# Reshaping a nanobody against a bacterial plasmid stabilization protein

The target was a plasmid stabilization protein from bacteria.

Target sequence: MNIVLHKDFIKAYKKLRSAQREKFKERRNLFLENPFHPILHNHSLQGRFYGYRSINVAGDLRVIYKMISEDTCLFVTIDTHSNLYQ

Starting nanobody: QVQLQESGGGLVQAGGSLKLSCTASGLTPNILALGWFRQIARKKREFVASIRTKTGSINYLDSVKGRFIISRDDAKNTLYLQMNSLKPEDTAVYYCAADDPGGSPGDLETYEYWGQGTQVTVSS

Backbone model:
Amino acid sequence: MNIVLHKDFIKAYKKLRSAQREKFKERRNLFLENPFHPILHNHSLQGRFYGYRSINVAGDLRVIYKMISEDTCLFVTIDTHSNLYQ
Amino acid sequence: QVQLQESGGGLVQAGGSLKLSCTASGLTPNILALGWFRQIARKKREFVASIRTKTGSINYLDSVKGRFIISRDDAKNTLYLQMNSLKPEDTAVYYCAADDPGGSPGDLETYEYWGQGTQVTVSS
Repeated sequence: MNIVLHKDFIKAYKKLRSAQREKFKERRNLFLENPFHPILHNHSLQGRFYGYRSINVAGDLRVIYKMISEDTCLFVTIDTHSNLYQ
Repeated sequence: QVQLQESGGGLVQAGGSLKLSCTASGLTPNILALGWFRQIARKKREFVASIRTKTGSINYLDSVKGRFIISRDDAKNTLYLQMNSLKPEDTAVYYCAADDPGGSPGDLETYEYWGQGTQVTVSS
């Protein structure tokens, strides 16, 4: 599994606090080992996010992503659940 | 506290070799990427080579492919760059960098930690 970062993800990631970035790295590494590990709550999205998936990082922090090939995913953004679903 | 320190730079004739070292301290086990970048005088810093810590996957700048070899020694927390068949165009300050969120090569804006750099000068 390879991860490609959208420019929107990079912008959002740089705004995170150091502890949030470390938690993301823990969950990213878990995602690379098992994308459907239960703690990630990996699930398909509906509505305006149709075709994307969500994984949990910490608290209400989520990564939105999509598969762009069999072995490559695109991380589109990282944000709180409340900001994503306003 | 993360610290990266490069060494092994110097003056060498074209066609020669150098081996750069980067000693790391304070890195967490969660890091995904280690890499080398270089800054040619009056130009932007550019990607040279990277290695993914979990898979060992390696990427090189096309112009150094086959001449440069990135490697690491986990026991010594040291990243290496073996530079062979050096050309005057390789003259630059070489930087060690750590931790890219996706482990993608070439995007210096995503690497969080940087060394101070070591000068490599290749004379014709």

All structures and binding outcomes described here were computed, and none was measured.

## The middle of CDR3

The first round swapped binder Asp100 to Gly (numbering runs sequentially along each chain). The aspartate had only grazed target Leu5 and Arg28. The variant ranked better and became the working design. Gly100 hydrogen-bonded through its backbone to target Arg28, while binder Asn30 gained a hydrogen bond to target Glu22 and binder Glu109 settled against target Ile10. Glycine's small size and flexibility probably helped the loop fit.

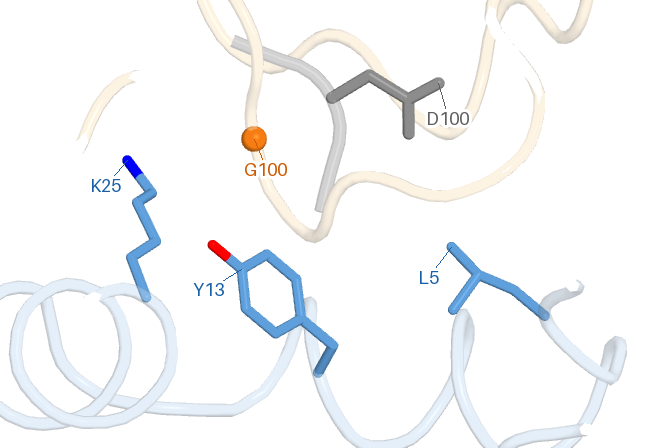
Asp100 to Gly, with the old side chain in gray, the new residue in orange, and target Leu5, Tyr13 and Lys25 in blue. Throughout, dashed lines are the polar contacts of just the one model drawn; the text goes by what most predictions agree on, which may be fewer bonds.

Round two changed binder Asp99, then salt-bridged to target Arg28, to Arg. Predicted binding was far worse, and no reliable pose emerged. A long, positive side chain beside a target arginine may have caused repulsion or crowding.

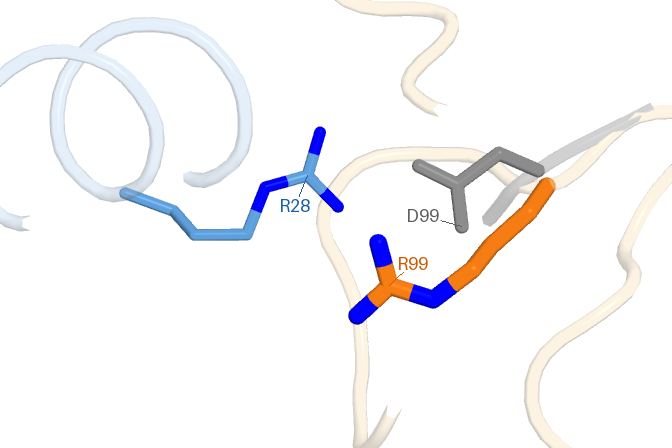
Asp99 to Arg, overlaid on the earlier pose beside target Arg28.

Round three swapped the same bridging aspartate, binder Asp99, to Phe. This also ranked far worse and could not be placed with confidence. Since phenylalanine is neutral, repulsion could not explain both results; bulk or the missing salt bridge could.

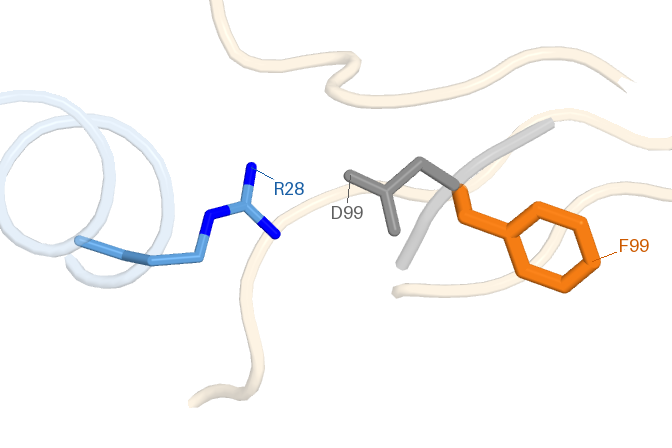
Asp99 to Phe, overlaid on the earlier pose beside target Arg28.

In round four, binder Gly100 went to Leu and Tyr113 to Arg. The glycine had bonded to target Arg28, and the tyrosine had brushed target Lys25. The pair ranked worse. Leu100 lost the backbone bond, Arg113 found no steady partner, and binder Pro101 left target Leu5. The first round's other gains vanished too, suggesting a disturbed loop.

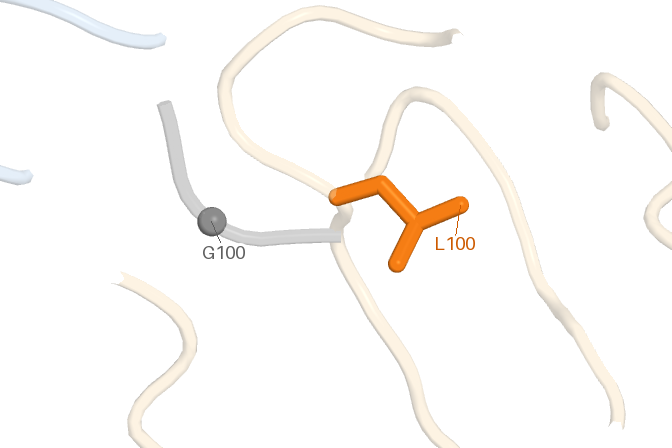
Gly100 to Leu, with the old binder overlaid on the new pose and no target residue near enough to draw.

## CDR1 and the neighboring CDR3 loop

Round five combined binder Leu32 to Met with Gly100 to Leu. The old leucine had rested against target Arg28 and the target's own Leu32, while the glycine bonded to that same arginine. The design was predicted to bind worse. Met32 kept both partners, Leu100 traded the backbone bond for packing against target Tyr13, and binder Gly103 gained a backbone bond to target Ile3. The glycine swap, shared with round four, was the likelier cause.

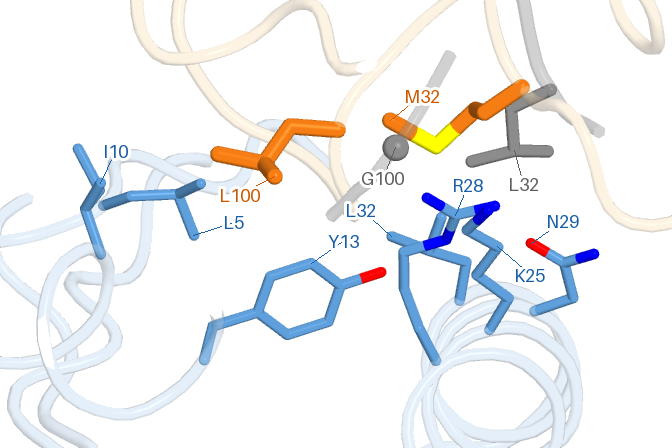
Leu32 to Met and Gly100 to Leu, with target residues including Tyr13, Arg28 and Leu32.

Binder Ile31 to Phe and Ser104 to His came in round six, at positions that had only skimmed target Lys25 and Ile3, respectively. The ranking was about the same, and neither swap was kept. Phe31 grazed target Arg28 and His104 grazed target Ile3, so the rings apparently found little to grip.

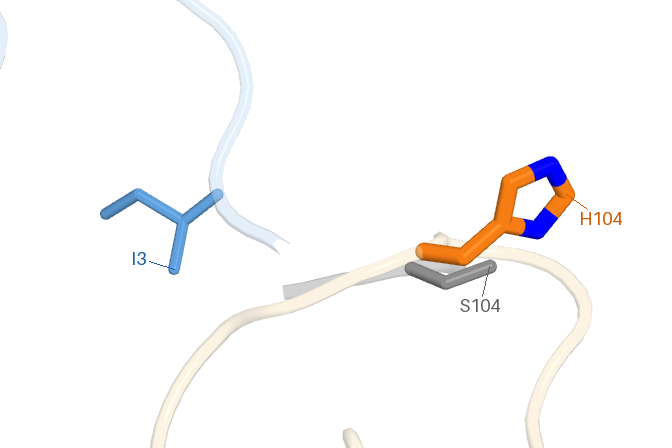
Ser104 to His beside target Ile3.

Round seven paired binder Thr28 to His with Pro101 to Leu. The threonine had packed against and hydrogen-bonded to target Glu22, and the proline had lain on target Leu5 and Tyr13. Together the swaps ranked worse. Leu101 added packing with target Phe24 and a backbone bond to target Arg28, but His28 hardly reached target Glu22. Binder Asn30 also lost contacts with target Glu22 and Glu26. Disruption of CDR1 may have outweighed the leucine's gains and several new polar contacts elsewhere.

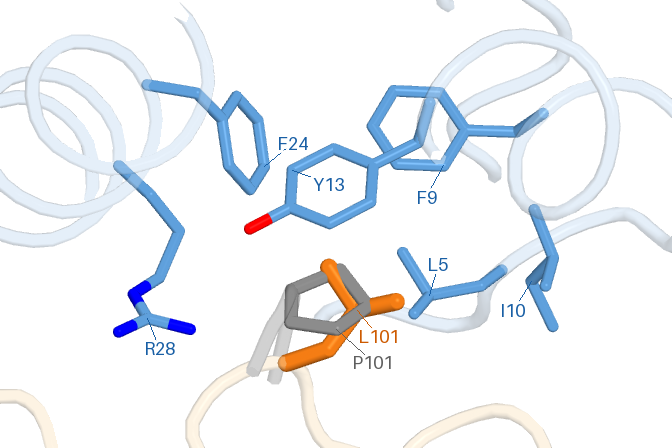
Pro101 to Leu among target Leu5, Phe9, Ile10, Tyr13, Phe24 and Arg28.

Round eight swapped binder Asn30 to Leu. The asparagine had hydrogen-bonded to target Glu22, leaned on target Lys25 and Glu26, and made backbone bonds to target Arg28 and Asn29. Predicted binding was essentially unchanged, so the working design stood. Leucine preserved the packing and backbone bonds, while both position 30 and binder Thr28 lost their hydrogen bonds to target Glu22. Those bonds therefore seemed dispensable, perhaps because water could replace them.

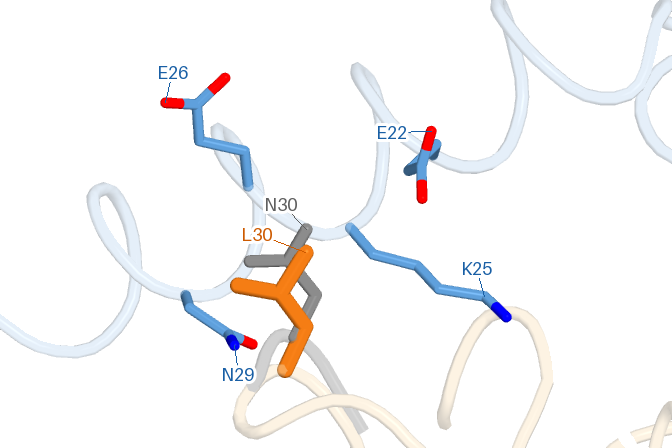
Asn30 to Leu with target Glu22, Lys25, Glu26 and Asn29.

## Around target Arg28

Round nine changed binder Asp99 to Trp and Gly100 to Trp, replacing two partners of target Arg28. The result ranked far worse, with no dependable pose. Two adjacent indole rings were probably more than this stretch could accommodate.

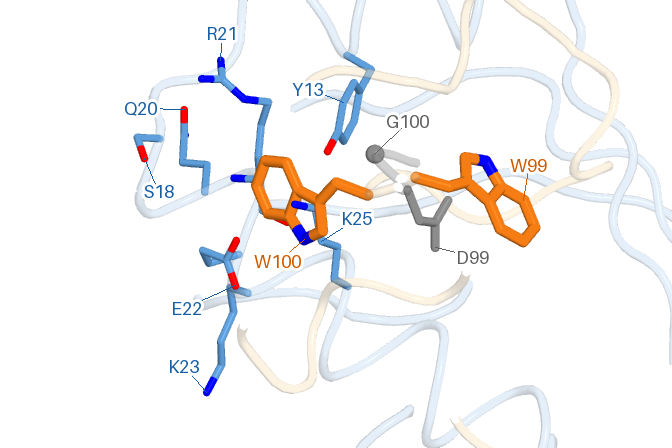
Asp99 to Trp and Gly100 to Trp, overlaid on the earlier pose near target residues including Tyr13, Arg21, Glu22 and Lys25.

Binder Leu32 to Ala and Gly100 to Tyr followed in round ten. Both old residues had contacted target Arg28, and the leucine also touched target Leu32. This variant was predicted to bind worse. Tyr100 kept the backbone bond, and new hydrogen bonds formed elsewhere to target Ile3 and Lys25, but Ala32 scarcely reached the target. Lost packing, lost glycine flexibility or both could have been responsible.

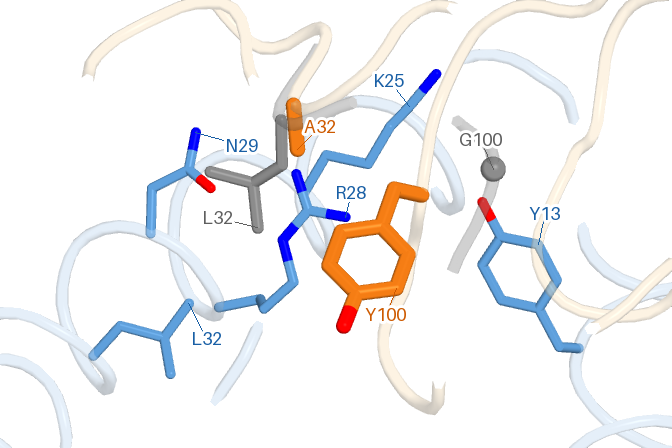
Leu32 to Ala and Gly100 to Tyr with target Tyr13, Lys25, Arg28, Asn29 and Leu32.

Round eleven took binder Gly100 to Thr and Pro101 to Trp, at the backbone bond to target Arg28 and the packing against target Leu5 and Tyr13. It ranked far worse. No trustworthy pose was available to explain why, though a branched residue next to a very large one may have crowded the loop.

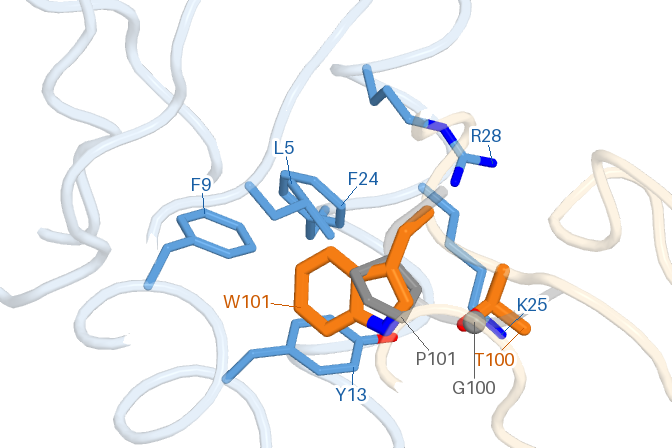
Gly100 to Thr and Pro101 to Trp, overlaid on the earlier pose near target residues including Leu5, Tyr13, Phe24 and Arg28.

## The target's hydrophobic patch and its rim

Round twelve joined binder Pro101 to Leu with Tyr113 to Met. The proline had covered target Leu5 and Tyr13, whereas the tyrosine barely met target Lys25. The pair ranked better, and both swaps entered the working design. Leu101 kept the proline's partners, reached target Phe24 and made a backbone bond to target Arg28. Binder Pro29 and Asn30 formed new hydrogen bonds to target Asn29 as some other CDR1 contacts lapsed. Met113 had no steady contact, so fuller hydrophobic packing by leucine was the likelier explanation, although that swap was never tested alone.

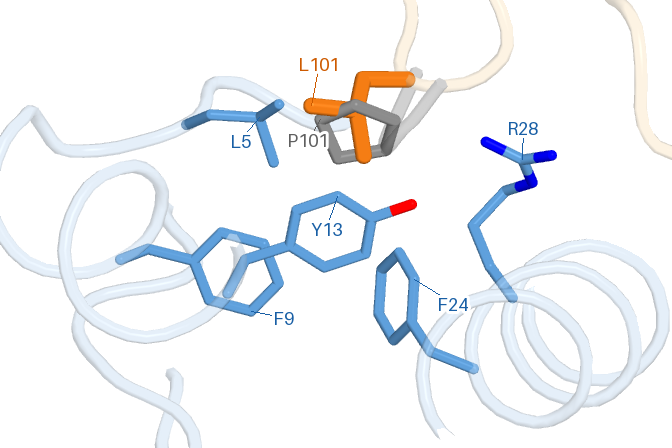
Pro101 to Leu with target Leu5, Phe9, Tyr13, Phe24 and Arg28.

In round thirteen, binder Gly100 went to Asp and Leu101 to Ile. Both had made backbone bonds to target Arg28, and the leucine had spanned target Leu5, Tyr13 and Phe24. Predicted binding worsened. Asp100 gained a salt bridge to target Lys25, but Ile101 missed target Phe24, and three hydrogen bonds disappeared elsewhere. The new charge pair apparently could not make up for a poorer fit.

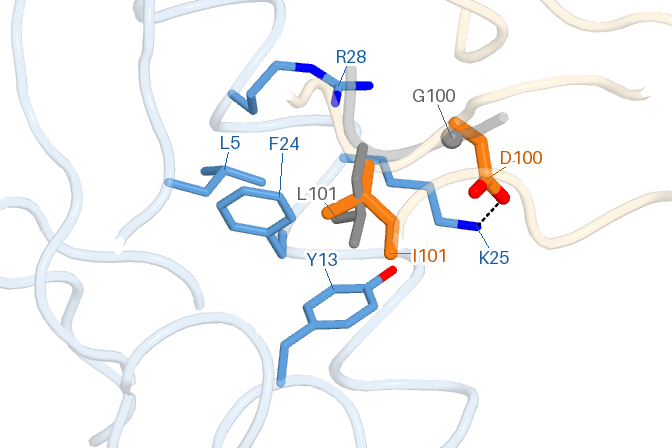
Gly100 to Asp and Leu101 to Ile with target Leu5, Tyr13, Phe24, Lys25 and Arg28.

Round fourteen swapped binder Pro29 to Tyr and Gly100 to Gln, where the backbone had bonded to target Asn29 and Arg28, respectively. The variant ranked far worse. Gln100 kept its bond and added contacts with target Lys25, but Tyr29 had no stable partner, and binder Asn30 lost its bonds to target Glu22 and Arg28. A loosened CDR1 plausibly contributed.

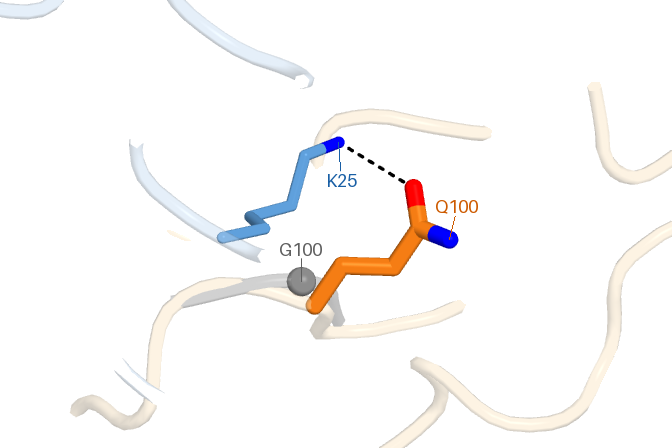
Gly100 to Gln beside target Lys25.

Round fifteen changed binder Gly100 to Asp and Gly102 to Phe. The first glycine had bonded to target Arg28, and the second lightly touched target Leu5. The design was predicted to bind far worse and had no convincing pose. The loop may have needed room or flexibility on either side of binder Leu101.

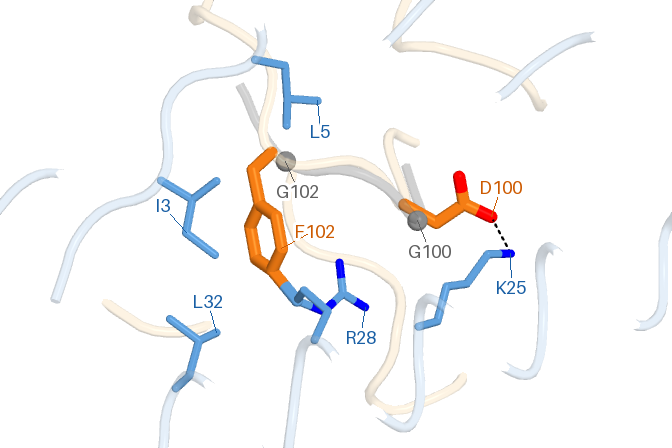
Gly100 to Asp and Gly102 to Phe with target Ile3, Leu5, Lys25, Arg28 and Leu32.

Binder Asn30 to Asp and Leu101 to Pro made up round sixteen. The asparagine had contacted target Glu22, Lys25, Arg28 and Asn29, while the leucine occupied the hydrophobic patch. The combination ranked worse. Asp30 put a negative charge near target Glu22, and Pro101 fell short of target Phe24. Repulsion and reduced packing were both plausible costs.

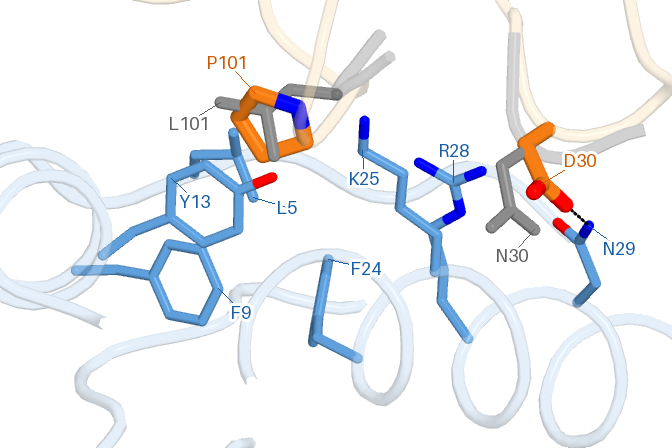
Asn30 to Asp and Leu101 to Pro with target residues including Tyr13, Phe24, Lys25 and Asn29.

## Polar positions in CDR3 and CDR2

Round seventeen combined binder Gly100 to Asp with Glu112 to Arg. The glycine had bonded to target Arg28; the glutamate had formed salt bridges with target Arg21 and Lys25, besides packing against and hydrogen-bonding to target Tyr13. The ranking was far worse. Arg112 sat near the like charge of target Lys25, the pose shifted, and binder Leu101 left target Leu5 and Phe24. Although Asp100 bridged to that lysine, the charge reversal probably removed an anchor.

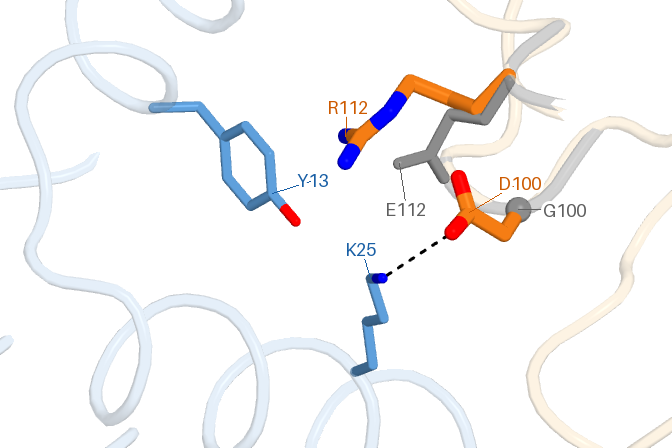
Glu112 to Arg and Gly100 to Asp near target Tyr13 and Lys25, with the old binder overlaid on the new pose.

Round eighteen swapped binder Thr55 to Ser and Asp99 to Asn. Neither residue had a steady target contact in the working design by then. The variant was predicted to bind better, and both swaps were kept. The new residues made no steady contacts either, and binder Glu109 stopped packing against target Ile10. The contacts did not explain the gain.

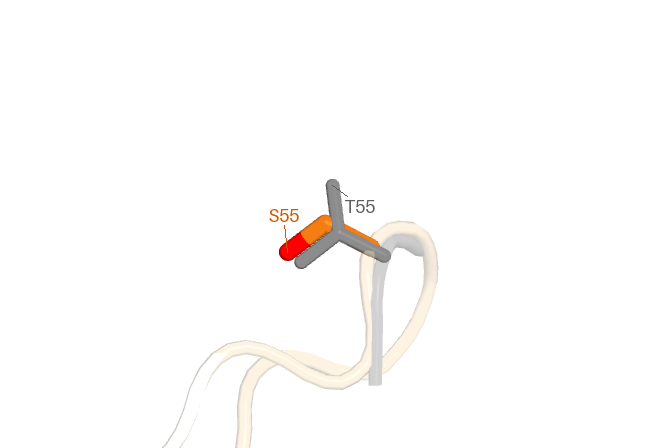
Thr55 to Ser, with no target residue near enough to draw.

## The interface as a whole

The best design came from round eighteen and ranked far better than the start, with a confidently predicted interface. It carried Thr55 to Ser, Asp99 to Asn, Asp100 to Gly, Pro101 to Leu and Tyr113 to Met.

Final nanobody: QVQLQESGGGLVQAGGSLKLSCTASGLTPNILALGWFRQIARKKREFVASIRTKSGSINYLDSVKGRFIISRDDAKNTLYLQMNSLKPEDTAVYYCAANGLGGSPGDLETYEMWGQGTQVTVSS

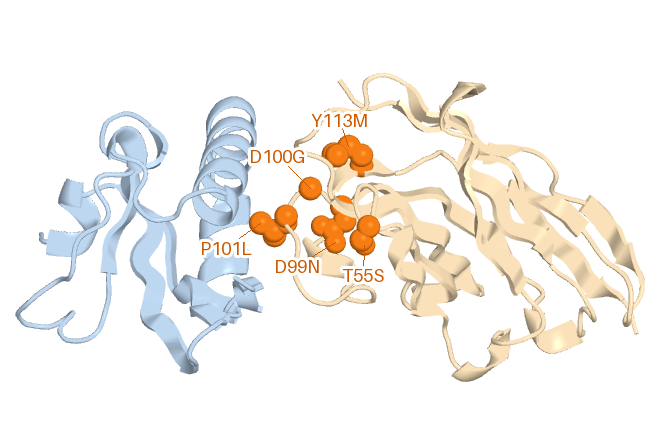
The final complex, with the target in pale blue, the binder in pale orange and the changed side chains as orange spheres.

The predictions favored a compact CDR3, with glycine at binder position 100 and leucine at 101. Both bonded through their backbones to target Arg28, and the leucine ultimately covered target Leu5, Ile10, Tyr13 and Phe24. Acidic side chains suited the surrounding positive charges: binder Glu112 paired with target Arg21 and Lys25, and binder Glu109 with target Lys14. In CDR1, the favored arrangement kept backbone bonds from Pro29 and Asn30 and a sizable hydrophobic side chain at 32, with leucine tolerated at 30.

The predictions disfavored bulky residues at binder position 99 and every design that gave up Gly100. Large rings at binder positions 29, 101 or 102, a negative charge at 30 and a positive charge at 112 also looked worth avoiding, though each was tested only alongside another swap.